# Fitting a nanobody to a bacterial DNA polymerase beta domain

Our starting design is a nanobody modelled against the DNA polymerase beta domain region of a bacterial protein.

Target sequence: MLHEKLLGSVKILSVDYDALINKLKEISFFIKEKNSKVIKIMLFGSFARGDYTPESDVDIMIIVKNSEKPFLFRADEFLDYFKEVPFDVNIIVYTKDEIEKMEKDNNIFIKEVLSYAVELG

Starting nanobody: EVQLVESGGGLVQPGRSLTLSCAASGFTSRDPDMGWYRQAPGKQRELVAAIEDDLADYADSVKGRFTISRDNAKNSIYLQMNSLRPEDTALYYCAATDTQDFPYLPYWGQGTQVTVSS

The predicted pose of the binder on its target:
């Protein structure tokens, strides 16, 4: 997923994108198996757009049927699934109703994300 | 413009209490989703407590000792910290997400220092 190569005394980092995507799909499968409330898991941000670097974050959107947690705590239960991913992982969790409201309201963020996001599960 | 101003930090002895305050302004939402993070030197920032409407949740390390509350008339949240331990020493940040704005990412305050020491 993330490779290190030495050129003399300089370290060069590179991304194995296919390996990363395959790992993220595997993780997404486990999440959906363990969490019946999860409807969809998507990759967005630079790794979905293709403008990533070795320093880029992995941006994950999870859509759930409902949530009994404050927005800021929703991601906590999913973080450990990504512990083997060698990038910083950002997780945003929305309910189905929240996504539908954002689409109805023509929310620019959700409209842009959904135009390029990669479904993982 | 969104602003978050924390106050109430200080130096306290173990077992004592502190109350942190965060005043919020500039949000379009009347009920922004708010919370408290903390960061100790050399450690990752962690979410401590959060509140959305009347729904509150806490990190396991502070459950039963800390209580988050909201006063919508003052546009403020509070963190009541009881039975403080040296491990609670950190810079405490207020965070908020404006539910009317895009994206649903937190705004941050400057932080208030809490030091628990003999």
């Amino acid at each position: 997923m993330l490779h290190e190569k030495l050129l003399g005394s300089v370290k060069i980092l590179s991304v194995d994108y296919d390996a990363l995507i395959n790992k993220l799909k595997e993780i997404s499968f486990f999440i959906k198996e363990k969490n019946s409330k999860v409807i969809k898991i998507m990759l967005f941000g630079s790794f979905a757009r293709g403008d990533y670097t070795p320093e880029s974050d992995v941006d994950i959107m999870i859509i759930v049927k409902n949530s009994e947690k404050p927005f800021l705590f929703r991601a906590d239960e999913f973080l450990d699934y990504f512990k083997e991913v060698p990038f910083d992982v950002n997780i945003i969790v929305y309910t189905k109703d929240e996504i539908e409201k954002m689409e109805k309201d023509n929310n620019i963020f959700i409209k842009e994300v959904l135009s390029y996001a990669v479904e993982l599960g | 413009e969104v602003q978050l101003v924390e106050s109430g930090g200080g130096l306290v002895q173990p077992g004592r209490s502190l109350t942190l305050s965060c005043a919020a302004s500039g949000f379009t939402s009347r009920d922004p989703d708010m919370g408290w993070y903390r960061q100790a030197p050399g450690k990752q920032r962690e979410l401590v407590a959060a509140i959305e409407d009347d729904l509150a949740d806490y990190a396991d390390s502070v459950k039963g000792r800390f209580t988050i509350s909201r006063d919508n008339a003052k546009n403020s949240i509070y963190l009541q910290m009881n039975s403080l331990r040296p491990e609670d020493t950190a810079l405490y940040y207020c965070a908020a997400t404006d539910t009317q704005d895009f994206p649903y990412l937190p705004y941050w305050g400057q932080g208030t220092q809490v030091t628990v020491s003999s």

Residues are numbered sequentially along each chain, without an antibody scheme. Every structure and binding outcome here is a computer prediction, with nothing measured experimentally.

The binder's CDR2 residues Ala50, Glu52, Leu55 and Asp57 gather where a target loop, Glu68 to Pro70, enters a helix carrying Phe71, Leu72, Phe73 and Arg74. Binder Asp33 in CDR1 and Leu47 in the framework also meet this helix. In CDR3, Phe102 and Pro103 rest against target Phe109, and Tyr104 against target Phe71 and Tyr94.

Each step makes substitutions in the baseline, the best binder so far.

## 1. Positions 52 and 104

What happens when Glu52 goes to Gln and Tyr104 to Thr? Predicted binding hardly changes, so the baseline stays.

Gln52 keeps a hydrogen bond to the backbone of target Phe71, but loses both a salt bridge with target Arg74 and a like-charge encounter with target Glu98, effects that may cancel. Thr104 trades target Phe71 and Tyr94 for Phe109, while binder Thr97 picks up Phe71.

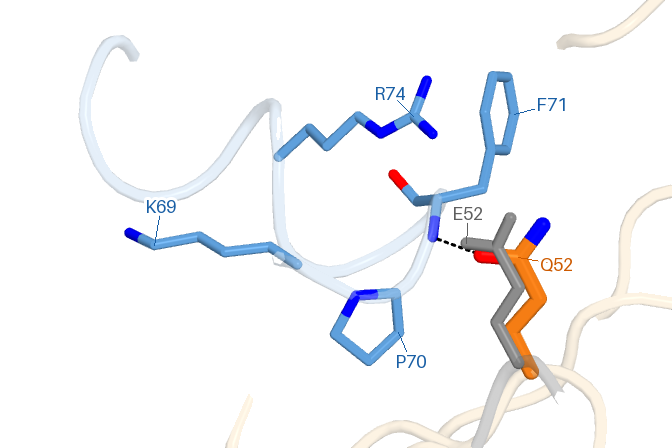
Glu52 to Gln, with the old side chain gray, the new one orange, and target Pro70, Phe71 and Arg74 blue. Each close-up shows one of several predicted models, with close polar atoms joined by dashes; some don't hold up in repeat predictions, and the text doesn't count them.

## 2. Position 100

What does Gln100 to Tyr do in CDR3? It is expected to enhance affinity, and enters the baseline.

Glutamine had no lasting contact. Tyrosine lies against target Glu98 and Met102, and its backbone hydrogen-bonds to target Asn107. Binder Pro103 also gains target Phe71, and binder Tyr104 gains target Phe44, suggesting that the broad ring helps seat the whole loop.

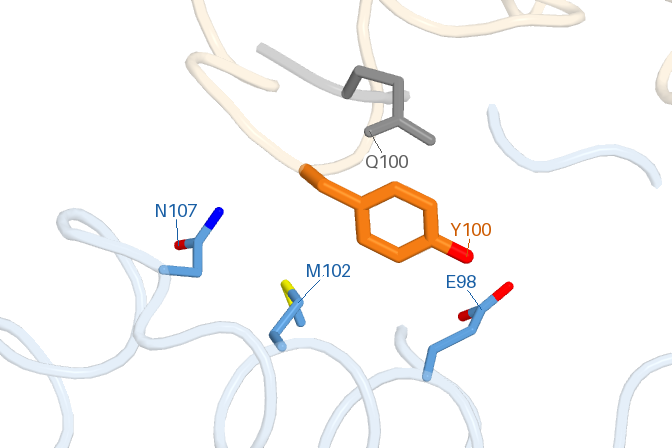
Gln100 to Tyr near target Glu98, Met102 and Asn107, with the old binder laid onto the new pose.

## 3. Positions 57, 59 and 99

How about Asp57 to Ile and Ala59 to Met in CDR2, with Thr99 to Trp in CDR3? Predicted binding is weaker, and none is kept.

Previously, Asp57 met target Pro70 and Phe73, Ala59 grazed Phe73, and Thr99 touched target Phe71 while its backbone bonded to target Tyr94. The variant cannot be placed reliably, so crowding by the larger side chains is only a guess.

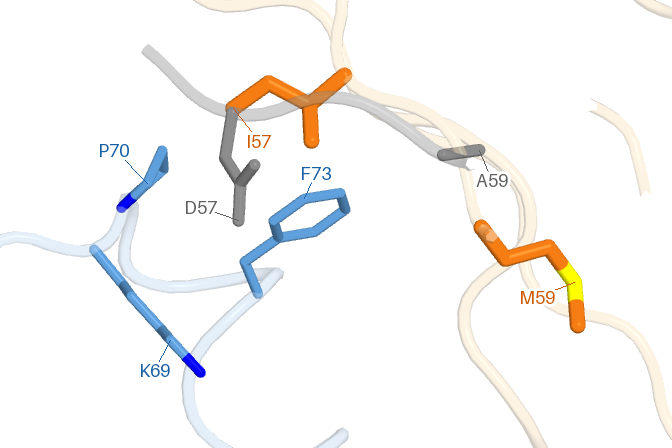
Asp57 to Ile and Ala59 to Met beside target Lys69, Pro70 and Phe73.

## 4. Positions 33, 100 and 101

Where do Asp33 to Lys, Tyr100 to Val and Asp101 to Thr take us? Expected affinity is about the same, and the baseline stands.

Position 33 touches target Phe71 with either charge, and 101 still skims target Phe109. Val100 loses target Glu98 and Met102 but keeps the backbone bond to target Asn107. Binder Thr99 now bonds to Asn107 too, perhaps compensating.

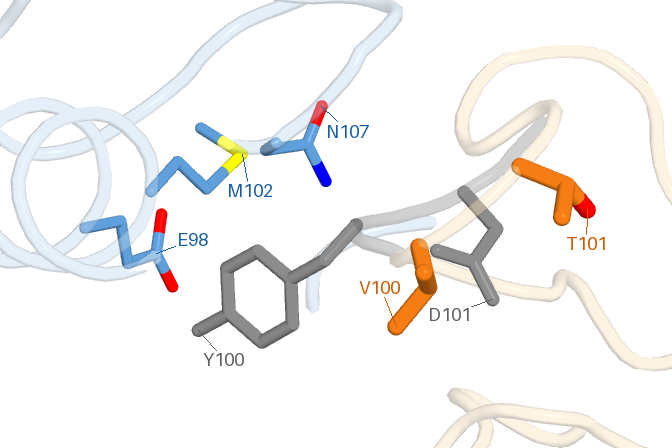
Tyr100 to Val and Asp101 to Thr with target Glu98, Met102 and Asn107.

## 5. Position 57

Does Asp57 to Tyr matter by itself? Predicted binding stays roughly level, so aspartate remains.

The ring keeps target Pro70 but loses Phe73, and the nanobody sits differently, making this more than a comparison of side chains.

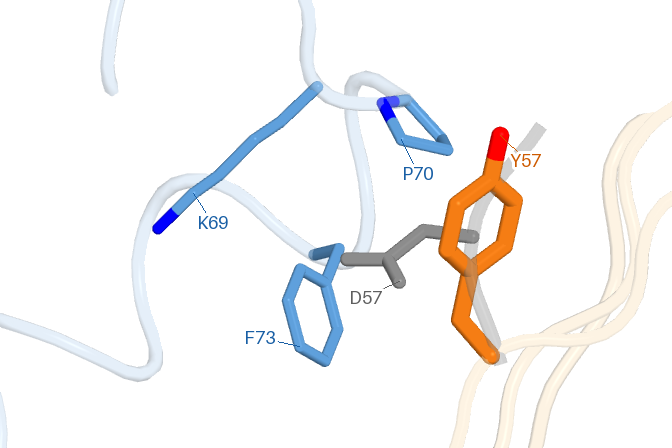
Asp57 to Tyr near target Lys69, Pro70 and Phe73.

## 6. Positions 33, 100 and 101

What comes of Asp33 to Val, Tyr100 to Leu and Asp101 to Leu? The complex is predicted to be about as stable, and nothing carries forward.

Val33 adds target Leu72, Leu100 shifts toward target Phe71 and Tyr94, and Leu101 settles against target Phe109. However, binder Leu55 loses target Glu68 and Lys69, and binder Pro103 loses Phe109. These losses may offset the new hydrophobic contacts.

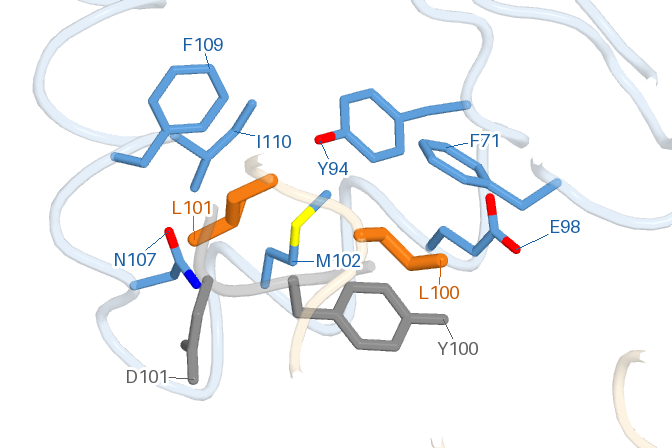
Tyr100 to Leu and Asp101 to Leu among target Phe71, Tyr94, Glu98 and Phe109.

## 7. Positions 52, 55 and 99

Suppose we combine Glu52 to Gln, Leu55 to Val and Thr99 to Ile? Together they are predicted to stabilize the complex, giving a new baseline.

Neutral Gln52 hydrogen-bonds to target Arg74 without placing a negative charge near target Glu98. The shorter Val55 only brushes the target loop. Ile99 preserves threonine's contacts with target Phe71 and Tyr94, and its greasier side chain plausibly suits those aromatic neighbours. No single substitution can claim the gain.

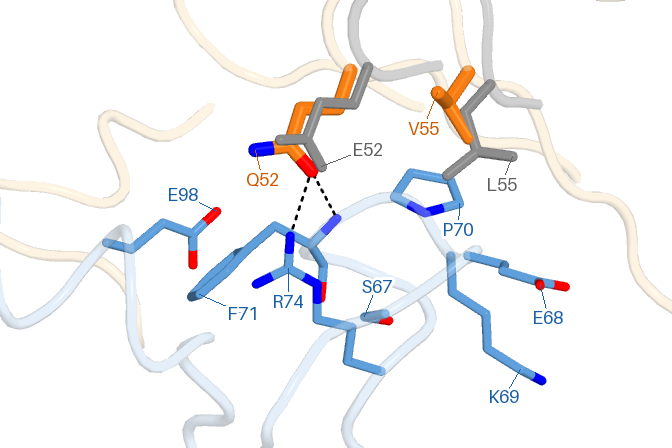
Glu52 to Gln and Leu55 to Val with target Glu68, Lys69, Pro70, Arg74 and Glu98.

## 8. Positions 35 and 100

What would you expect from Gly35 to Arg in CDR1, with Tyr100 to Phe? Predicted binding is far weaker, and both are dropped.

Gly35 lay just within reach of target Leu72, while Tyr100 rested on target Lys101 and Met102. No dependable arrangement emerges for the variant. Arginine may not fit where glycine sat, but the tyrosine hydroxyl disappears at the same time.

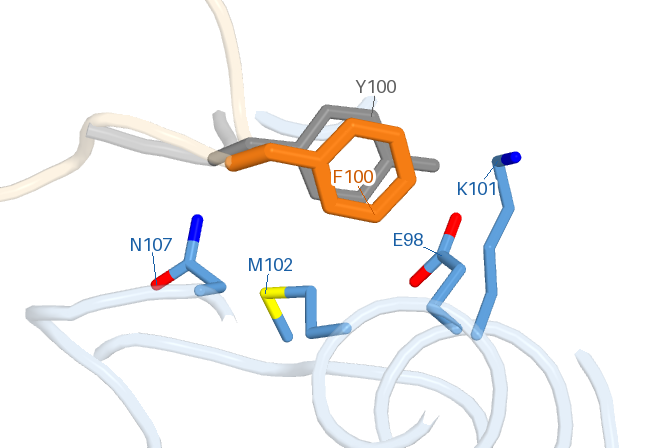
Tyr100 to Phe beside target Glu98, Lys101, Met102 and Asn107.

## 9. Positions 33 and 104

How do Asp33 to Val and Tyr104 to Leu fare? The pair is expected to enhance affinity and joins the baseline.

Val33 reaches target Leu72 as well as Phe71, replacing a charge beside hydrophobic side chains. Leu104 keeps target Phe44 and Ile92, exchanging Phe109 for Asn90. A better nonpolar match is plausible, though valine brought no net gain with different partners in step 6.

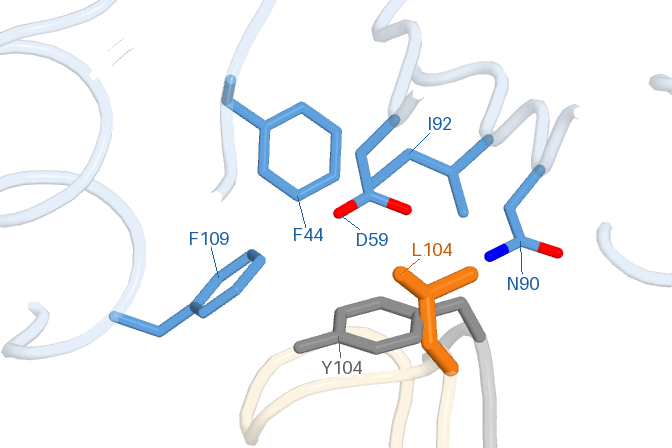
Tyr104 to Leu among target Phe44, Asn90, Ile92 and Phe109.

## 10. Positions 56 and 97

And Ala56 to Thr in CDR2, with Thr97 to Val in CDR3? Predicted binding is stronger, so both are kept.

Thr56 stays peripheral, near target Glu68 and Pro70. Thr97 only grazed target Phe71 and Leu72, whereas valine, with a methyl replacing the hydroxyl, nestles against Leu72. Binder Tyr100 also regains target Glu98. These gains may outweigh binder Pro103 leaving target Phe71 and Phe109, and Leu104 leaving target Phe44.

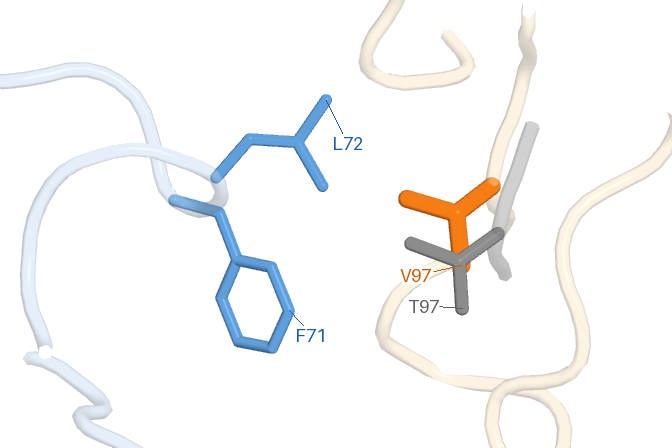
Thr97 to Val next to target Phe71 and Leu72.

## 11. Positions 57 and 106

What follows from Asp57 to Tyr with Pro106 to Leu in CDR3? Expected affinity barely moves, and neither is adopted.

Tyr57 adds target Lys69 to Pro70 and Phe73, and Leu106 comes just within reach of target Leu72. Extra contact need not improve a prediction.

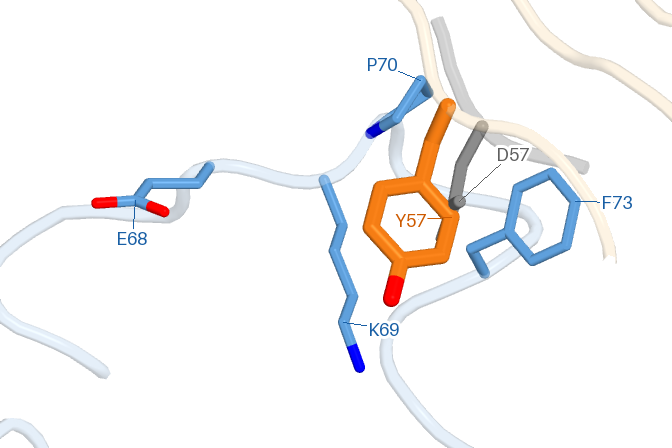
Asp57 to Tyr with target Glu68, Lys69, Pro70 and Phe73.

## 12. Positions 50, 56 and 104

What about Ala50 to Leu, Thr56 to Phe and Leu104 to Met? They are predicted to destabilize the complex greatly and are discarded.

Leu50 meets target Pro70, Leu72 and Phe73 as alanine did, Phe56 remains marginal, and Met104 loses target Ile92. Binder Val33 and Leu47 both lose target Leu72, and Val33 loses Phe71 too. Added bulk at 50 may prop the binder off the helix, although it is not tested alone.

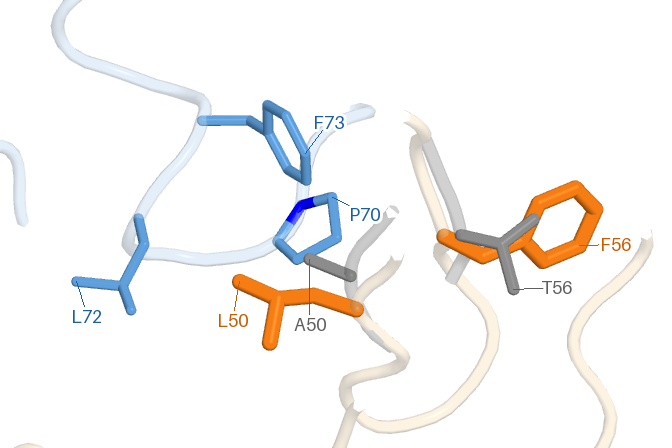
Ala50 to Leu and Thr56 to Phe with target Pro70, Leu72 and Phe73.

## 13. Positions 57 and 105

How does Asp57 to Tyr combine with Leu105 to Asp in CDR3? Predicted binding is essentially unchanged, as is the baseline.

Tyr57 again adds target Lys69, while neither residue at 105 engages the target consistently, which may explain why a charge is tolerated there.

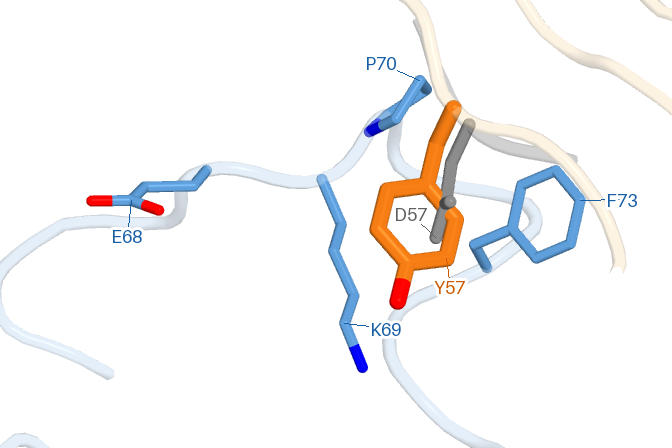
Asp57 to Tyr beside target Lys69, Pro70 and Phe73.

## 14. Positions 58 and 102

What is the effect of Tyr58 to Val in CDR2 with Phe102 to Tyr? Modelled affinity is similar, so the baseline holds.

Either residue at 58 merely brushes target Phe73. Tyr102 adds target Phe44 and keeps Phe109, suggesting that either aromatic ring serves here.

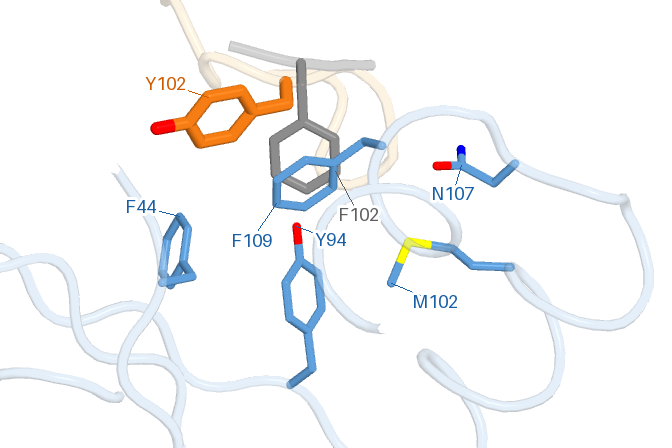
Phe102 to Tyr with target Phe44, Tyr94 and Phe109.

## 15. Positions 28 and 57

What if Thr28 to Asn in CDR1 accompanies Asp57 to Tyr? This is expected to reduce affinity, and neither stays.

Tyr57 contacts target Lys69, Pro70 and Phe73 as in steps 11 and 13, and position 28 has no persistent target partner before or after. The contacts do not explain the decline.

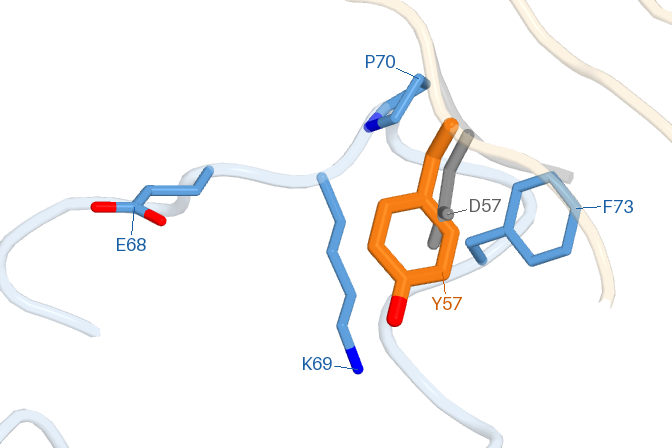
Asp57 to Tyr alongside target Glu68, Lys69, Pro70 and Phe73.

## 16. Positions 35 and 99

Where do Gly35 to Leu and Ile99 to Val lead? Predicted binding is much weaker, and the baseline is retained.

Val99 keeps target Phe71 and the backbone bond to Tyr94, but no longer packs against target Tyr94 or Glu98. Leu35 presses on target Leu72, while binder Val33 and Leu47 lose the same contacts as in step 12. Together with step 8, this suggests little room at 35.

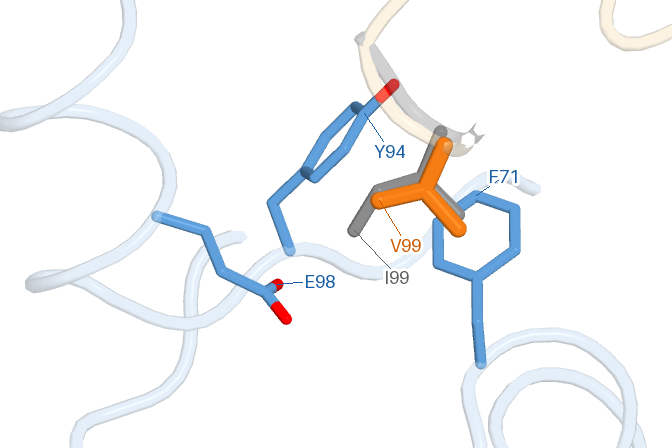
Ile99 to Val near target Phe71, Tyr94 and Glu98.

## 17. Positions 99 and 100

How does Ile99 to Val fare with Tyr100 to Phe? The pair is predicted to destabilize the complex and is set aside.

Val99 again loses packing against target Tyr94 and Glu98, whereas Phe100 keeps tyrosine's contacts. That points toward the smaller side chain at 99, without excluding a role for the missing hydroxyl.

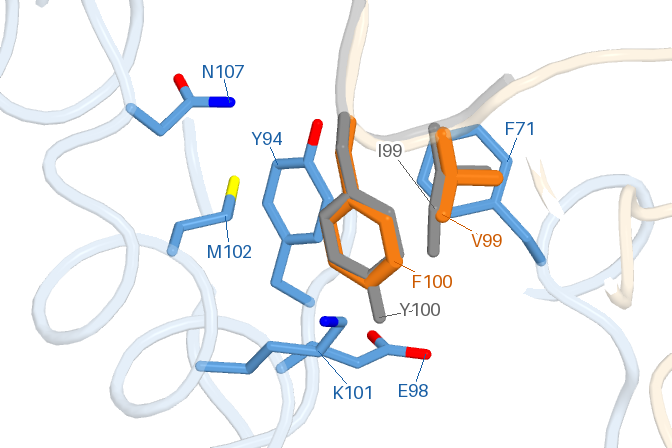
Ile99 to Val and Tyr100 to Phe with target Phe71, Tyr94, Glu98, Lys101 and Met102.

## What this target wants

The best design is the baseline from step 10, with a confidently modelled interface and far stronger predicted binding than the start. It carries Asp33 to Val, Glu52 to Gln, Leu55 to Val, Ala56 to Thr, Thr97 to Val, Thr99 to Ile, Gln100 to Tyr and Tyr104 to Leu.

Final nanobody: EVQLVESGGGLVQPGRSLTLSCAASGFTSRDPVMGWYRQAPGKQRELVAAIQDDVTDYADSVKGRFTISRDNAKNSIYLQMNSLRPEDTALYYCAAVDIYDFPLLPYWGQGTQVTVSS

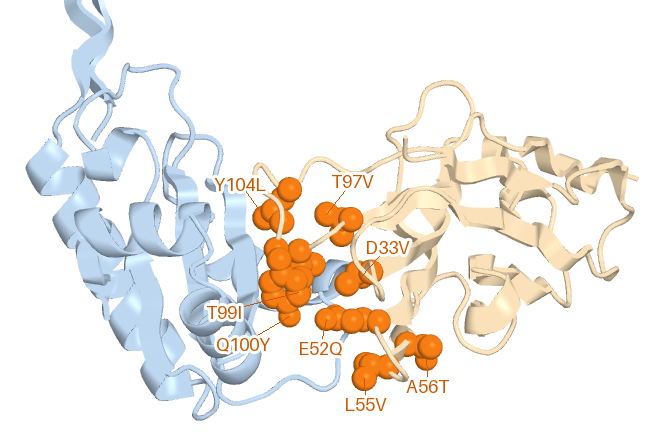
The final complex, with the target pale blue, the binder pale orange and side chains that differ from the start as orange spheres.

Around target Pro70 to Phe73, the predictions favor a close-fitting nonpolar surface made of binder Val33, Leu47, Ala50 and Val97. Beside it they favor neutral, polar Gln52, which hydrogen-bonds to target Arg74, Glu98 and the Phe71 backbone.

In CDR3, they favor aliphatic Ile99 against target Phe71 and Tyr94, Leu104 against target Phe71 and Ile92, and an aromatic ring at 102 against target Phe109. Binder Tyr100, the only gain shown in isolation, covers target Glu98, Lys101 and Met102. Backbone hydrogen bonds tie this loop to target Tyr94 and Asn107.

The predictions argue against enlarging binder Gly35 or Ala50, shrinking Ile99 or putting tryptophan at 99, though each warning comes from combined substitutions. Tyrosine at 57 offers no predicted benefit. Above all, they favor side chains that fill the space around target Phe71 and Leu72 without pushing their neighbours away.